On 7-cyano-7-deazaguanine synthase from Oceanobacillus iheyensis, a 66-residue minibinder covered a surface made of a strand, the loop that follows it and the neighbouring helices. Nonpolar side chains there lay among acidic groups and lysines. All structures and binding effects described here were computed, and none was measured.

Target sequence: MTGKKAVVILSGGLDSTTCMGVGKEAGYELYPISFHYGQRHDREIENAKKVASYFNVTEHKVFSLEFLKEIGGSSLTDQSMEVSQEGVGEDVPNTYVPGRNTIFLSIAASYAEAIGAEKIYVGVSAVDYSGYPDCRPEFIEAMQQTIYQGTNANPAMTIEAPLIDLSKGDTVKLGMKLNVPYHLTTSCYLGGEEACGECDSCRLRLQGFEEAGATDPIKYM

Starting binder: PVRVRVPDRRLRRKTIEILKRRRPDIDFWYQRRGGDYLVALGDGIPDDELERAVREALEEARELLR

Predicted starting complex, target first:
Amino acid sequence: MTGKKAVVILSGGLDSTTCMGVGKEAGYELYPISFHYGQRHDREIENAKKVASYFNVTEHKVFSLEFLKEIGGSSLTDQSMEVSQEGVGEDVPNTYVPGRNTIFLSIAASYAEAIGAEKIYVGVSAVDYSGYPDCRPEFIEAMQQTIYQGTNANPAMTIEAPLIDLSKGDTVKLGMKLNVPYHLTTSCYLGGEEACGECDSCRLRLQGFEEAGATDPIKYM
Amino acid sequence: PVRVRVPDRRLRRKTIEILKRRRPDIDFWYQRRGGDYLVALGDGIPDDELERAVREALEEARELLR
């Protein structure tokens, strides 16, 4: 397995942390990257660092993208907007950050090319997040073609979205089998020390653990 | 873990549904490398049994989607 490198977009949430487990199981040396883009709280980055330490990675880069606050257009980066709690519908929710995964995958591709990584893991699921355009299979395929054309990698790097067809419950079962450290993760949009249990992300996470027949190891209010 | 190539996403999702019903002790993920694979993992399950379980689910999925 020596010399096989994979970049992982690591947010500190359940899905991205499961991708760390999948990449490790596939025999890759993991190079996680995390993004600080002026989101309302820093809990995600703190948890991402704990996860990276758990996997004993060689390097964990944290990139500052504060300019996303200047672009605006999301309740997650604009303190004047209220965070939606009405559920994920077919319309784009106000928690969508314009161009987020496009930017993240572009940066991941540059880093992957620079370090000779063969893979970029991203924790998107079309089952759970159909209202987010940058979580759809069509988006992933378009980004793959863009990266194929726009990099000088040999061999060509591949975007892996291992969770694309999985429900949250499926993801939890997989991660538990892979010994993924869910106790180090966060999903709560509100960012308190204890998860709120009531936002869309918390509800989906809790439902996932229930479906998996397991108890969520993080603390709830 | 074992890999079974299932390039059609609709067929792959149906296969997952059937596999979950028949073998809840098997977990899975999608792998793009070299072709669209359904990867299966089972603690203490021999590789030939894992592959057989996936292929039987795939065969049923094909029949249901005909």

The binder's second strand ran along the target loop, with Y30 making a backbone-to-backbone hydrogen bond to target P162. Its first helix faced target D165 and D170.

## Step 1: W29F

W29F raised the predicted affinity and was carried forward. On the second strand, tryptophan had rested against target V22, E25, P162 and L174. Phenylalanine kept the nonpolar partners and gave up E25, suggesting that a smaller, purely hydrocarbon ring suited this patch. Binder R33 also lost an unfavorable approach to target K119.

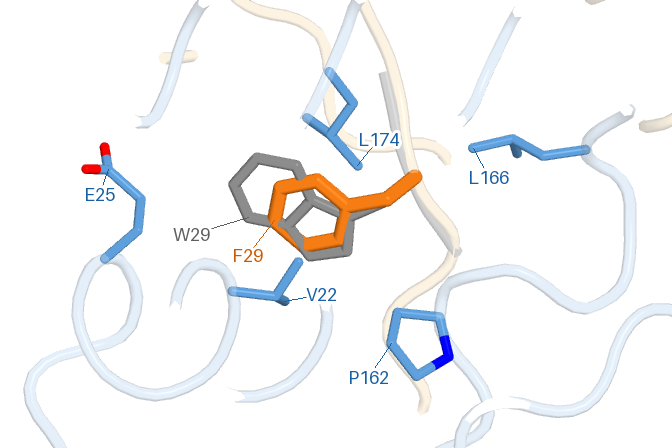
W29F, with the old side chain gray, the new one orange, and target V22, E25, P162, L166 and L174 blue. Only one of the repeated predictions is pictured each time, with dashes for its possible hydrogen bonds; the text goes by what most predictions agree on, which may be fewer bonds.

## Step 2: K20Y

Relative to the best design so far, K20Y greatly weakened the modelled association. The lysine, on the first helix, had formed a salt bridge with target D170. The variant could not be placed reliably, plausibly because neutral tyrosine cannot supply that charge pairing.

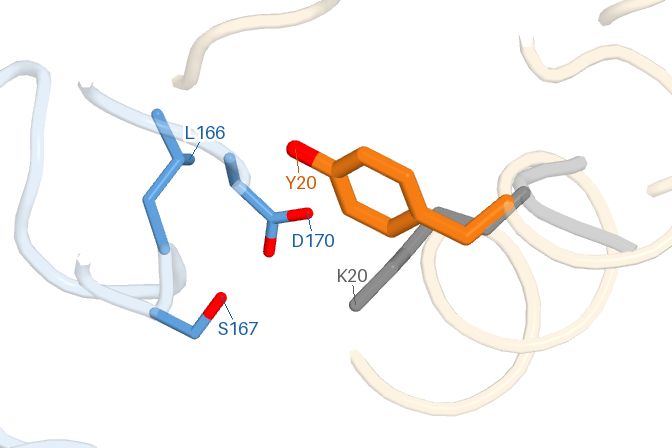
K20Y laid onto the earlier pose, beside target L166, S167 and D170.

## Step 3: F29V

Adding F29V was predicted to make binding much weaker. No dependable binding mode emerged. Short, branched valine probably could not span target V22, P162 and L174 as the phenyl ring had.

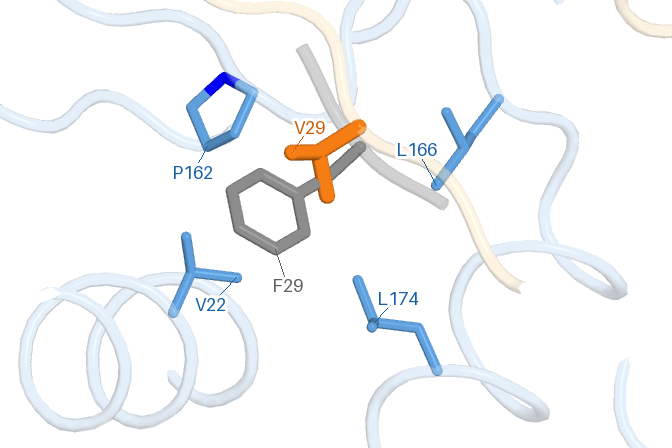
F29V with target V22, P162, L166 and L174.

## Step 4: F28V

For F28V, expected binding fell far below that of the best design so far. F28, also on the second strand, had lain against target L166 and D170. With valine the complex became uncertain, perhaps for want of the ring's broad packing surface.

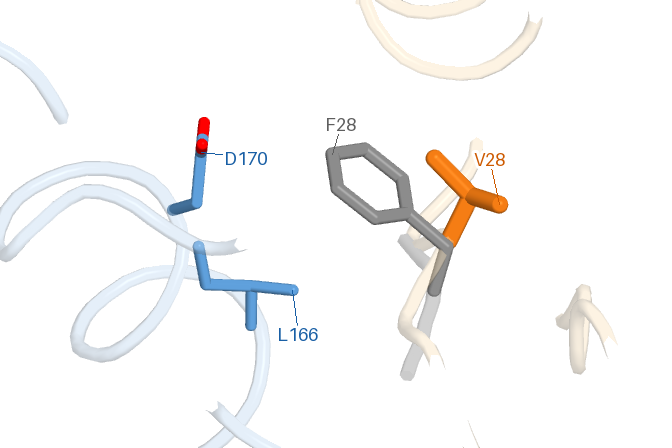
F28V superimposed on the earlier pose, near target L166 and D170.

## Step 5: F28K

F28K sharply lowered the computed affinity, leaving no trustworthy pose. Although lysine could in principle pair with target D170, a flexible, charged chain seemed a poor substitute for a ring against target L166.

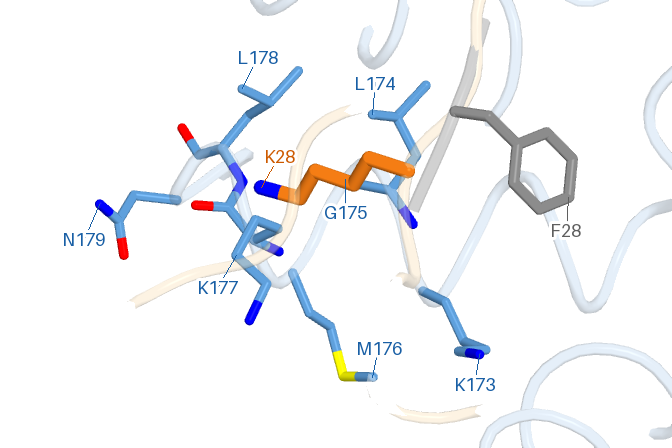
F28K laid onto the earlier pose, with target residues K173 through N179.

## Step 6: I26E

Compared with the best design so far, I26E severely weakened the predicted association. This loop isoleucine had only grazed target K173, and the variant had no reliable placement. The contacts did not explain so large a loss.

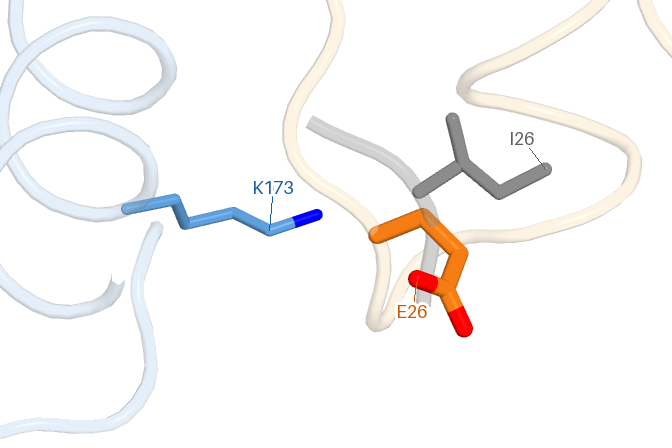
I26E overlaid on the earlier pose, beside target K173.

## Step 7: R9L/R32Y

Introducing R9L/R32Y was expected to make binding far weaker. R9, on the first helix, had touched target P137 and paired with D165. R32, in a loop, had formed a salt bridge with target E141 and a backbone hydrogen bond to E160. The variant's position was unresolved. Removing both charges was a likely cause, but neither replacement could be blamed separately.

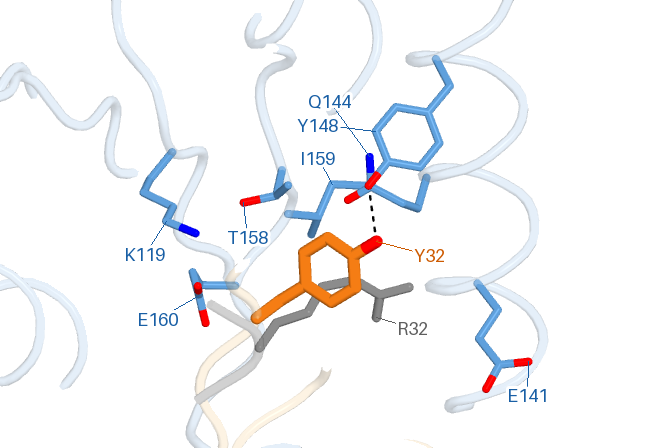
R32Y amid target residues including E141, Q144, T158 and E160.

## Step 8: D27A

For D27A, predicted binding was far stronger than that of the best design so far, and the replacement was kept. Alanine met the same target residues from the second strand as aspartate had: K173, L174 and K177. Despite the nearby lysines, the aspartate had made no salt bridge in the preceding design, so alanine may have avoided the cost of stripping water from an unpaired charge. Nearby, binder L41 shifted from target K177 to L178.

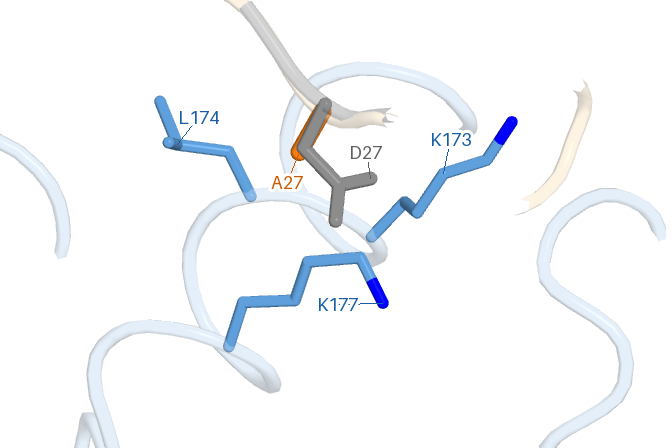
D27A against target K173, L174 and K177.

## Step 9: F29H

F29H reduced the modelled affinity. Histidine still reached target V22, P162 and L174, so the difference probably lay in chemistry: its polar ring was a poorer match for these nonpolar partners.

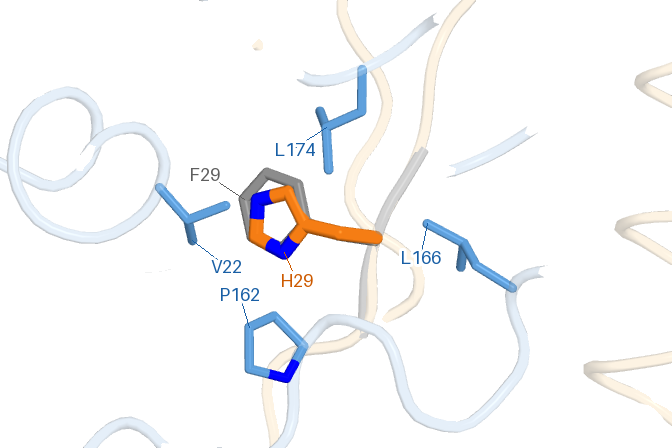
F29H beside target V22, P162, L166 and L174.

## Step 10: R33S

Relative to the best design so far, R33S strengthened the computed association and was retained. The loop arginine had stretched across target E118, K119 and T158, with a salt bridge to E118. Serine gave up that reach but hydrogen-bonded to target K119 and E160, preserving the backbone bond to E160. A short, neutral hydroxyl side chain may have fitted better beside the lysine than a long, positive one.

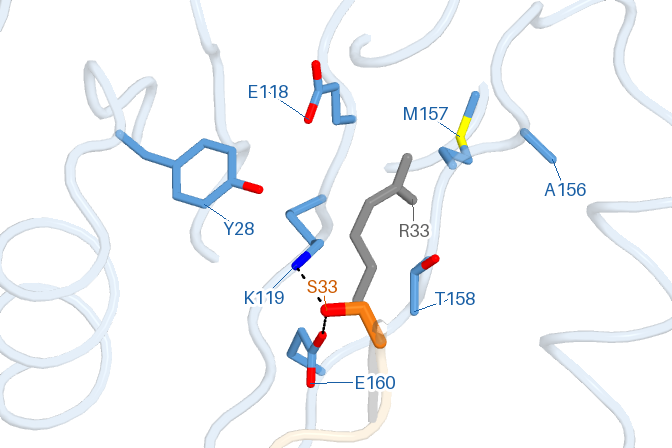
R33S with target residues including E118, K119, T158 and E160.

## Step 11: I16H

Adding I16H was predicted to loosen binding. On the first helix, isoleucine had just brushed target D165, whereas histidine settled against target L166. Binder F28 meanwhile lost contact with target D170, so the polar ring may have disturbed existing packing.

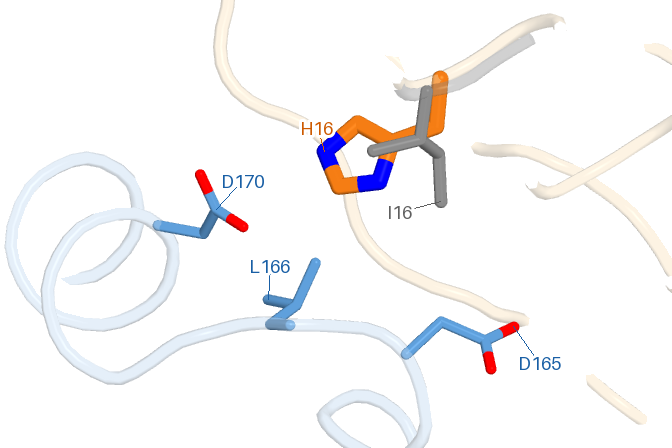
I16H near target D165, L166 and D170.

## Step 12: R12M/F29L

For R12M/F29L, expected binding was weaker than that of the best design so far. Methionine, on the first helix, lost the arginine's salt bridge to target D165 and scarcely reached it. Leucine kept the contacts with target V22, P162 and L174. The missing charge, the missing ring or both could have been responsible.

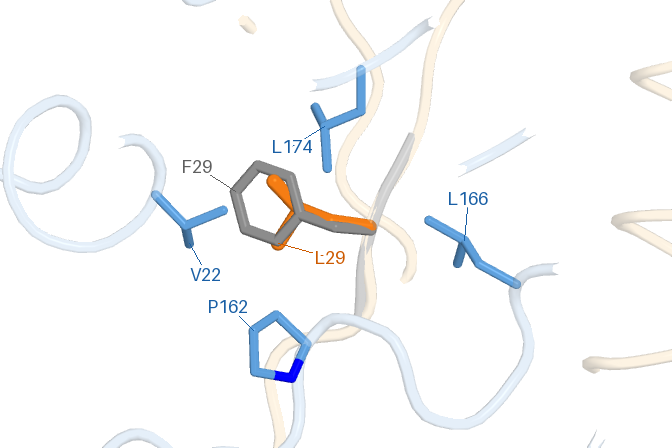
F29L against target V22, P162, L166 and L174.

## Step 13: A27Y/S33W

A27Y/S33W lowered the predicted affinity steeply. Tyrosine retained alanine's partners, while tryptophan leaned on target K119 without serine's side-chain hydrogen bonds. Binder L41 also lost target L178. Added bulk may have hindered a close approach, though the two effects were not separated.

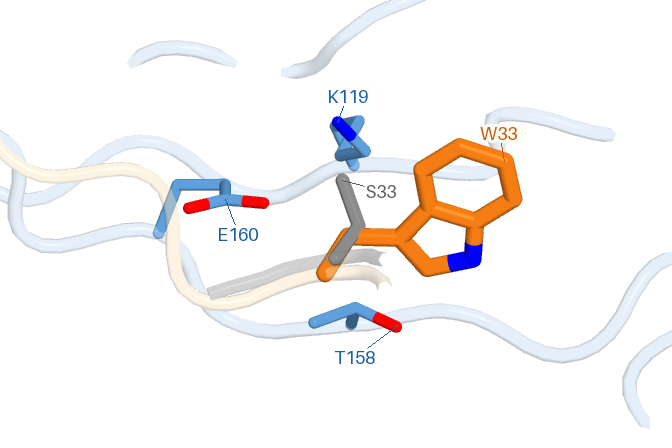
S33W beside target K119, T158 and E160.

## Step 14: R32P/S33T

Against the best design so far, R32P/S33T greatly weakened the modelled association. Proline merely rested on target E160, forfeiting the salt bridge to E141. Threonine hydrogen-bonded to target T158 and E160, but both positions lost their backbone bonds to E160. Proline, rigid and lacking an amide hydrogen, was a plausible cause but was not tested alone.

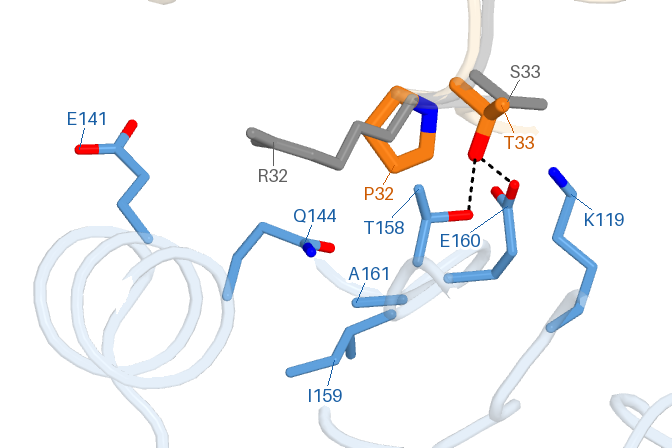
R32P/S33T with target residues including K119, E141, T158 and E160.

## Step 15: R13L

Adding R13L was expected to leave binding about the same, and it was not kept. Arginine and leucine both lay against target D165 from the first helix. The arginine had formed no salt bridge, which may explain why its charge was dispensable.

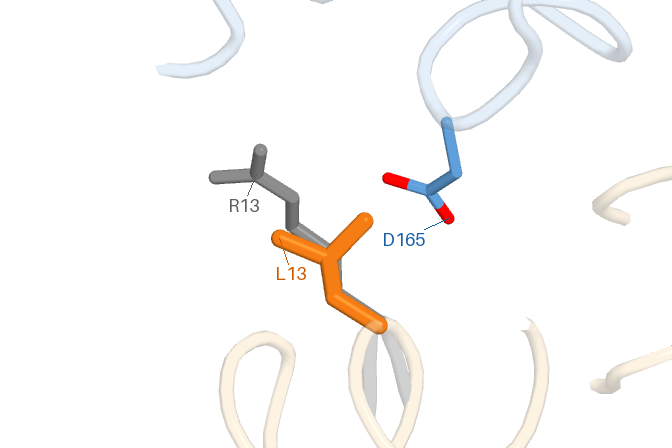
R13L beside target D165.

## Step 16: F28R

For F28R, computed binding was far weaker than that of the best design so far. As with valine and lysine, no reliable pose remained. Even a large side chain with a flat, charged tip apparently could not replace the phenyl ring against target L166 and D170.

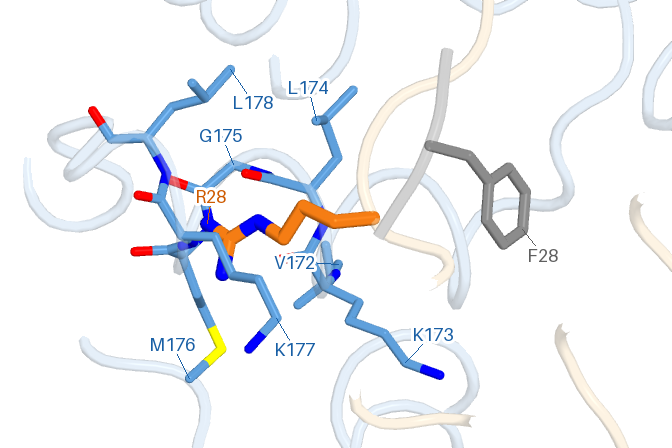
F28R laid onto the earlier pose, with target residues V172 through L178.

## Step 17: R13L/D36H

R13L/D36H raised the predicted affinity, and both replacements were kept. L13 stayed against target D165. Loop residue D36 had lacked a steady partner, while histidine lightly touched target E141. Binder R32 gained a hydrogen bond to target Q144 and left T158. Since R13L alone had changed little, D36H appeared to make the difference in this pairing, perhaps by removing a negative charge near E141.

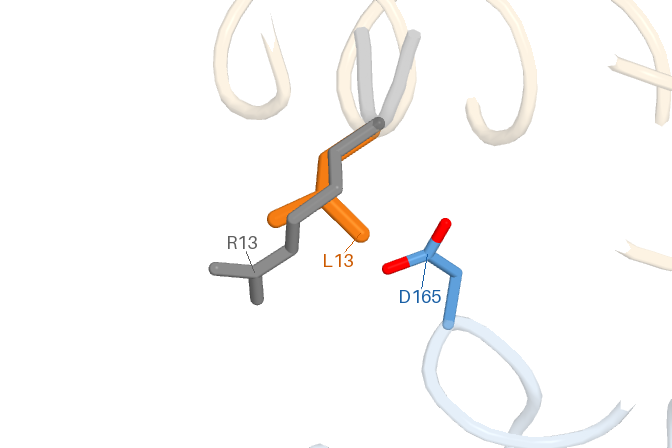
R13L, from the R13L/D36H pair, with target D165.

## Step 18: R9E/S33R

Relative to the best design so far, R9E/S33R severely weakened the predicted association. Glutamate still touched target P137, but turned the salt bridge with D165 into a meeting of negative charges. R33 resumed the contacts around target E118 that had fared less well than serine's. Both replacements probably contributed.

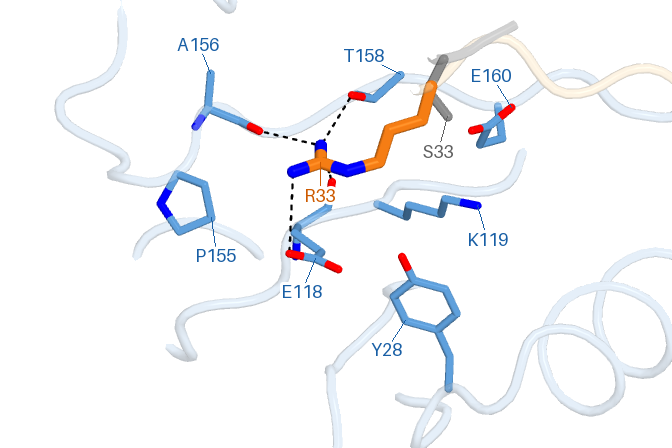
S33R with target residues including E118, K119, T158 and E160.

## What the target favored

The best design overall carried R13L/D27A/W29F/R33S/D36H. It had a confidently modelled interface and was predicted to bind far better than the start.

Final binder: PVRVRVPDRRLRLKTIEILKRRRPDIAFFYQRSGGHYLVALGDGIPDDELERAVREALEEARELLR

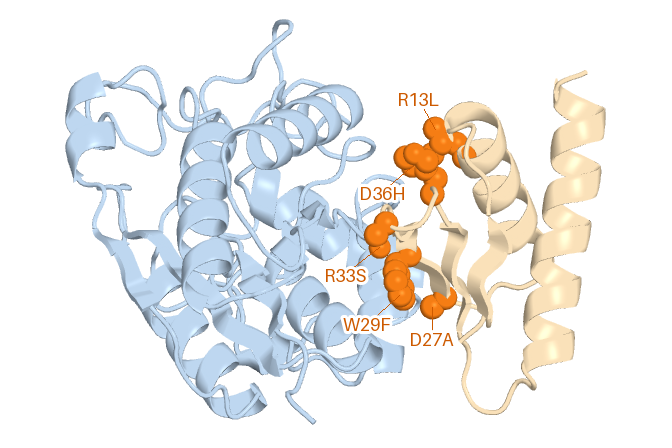
The final complex, with the target pale blue, the binder pale orange and the side chains changed from the start as orange spheres.

The predictions favored a largely nonpolar second strand: a small alanine at 27 against target K173, L174 and K177, phenylalanine at 28 over L166, and phenylalanine at 29 on V22, P162 and L174. Binder Y30 supplied backbone pairing but was never varied.

Around that strand, they favored positive side chains paired with target acids: K20 with D170, R9 and R12 with D165, and R32 with E141, although these arginines were changed only alongside other residues. Position 33 did best with a small, hydrogen-bonding serine. The models argued against shrinking or charging the ring at 28, placing valine or histidine at 29, putting glutamate at 26 or histidine at 16, enlarging 27 and 33 together, and giving up the backbone bonds to target E160.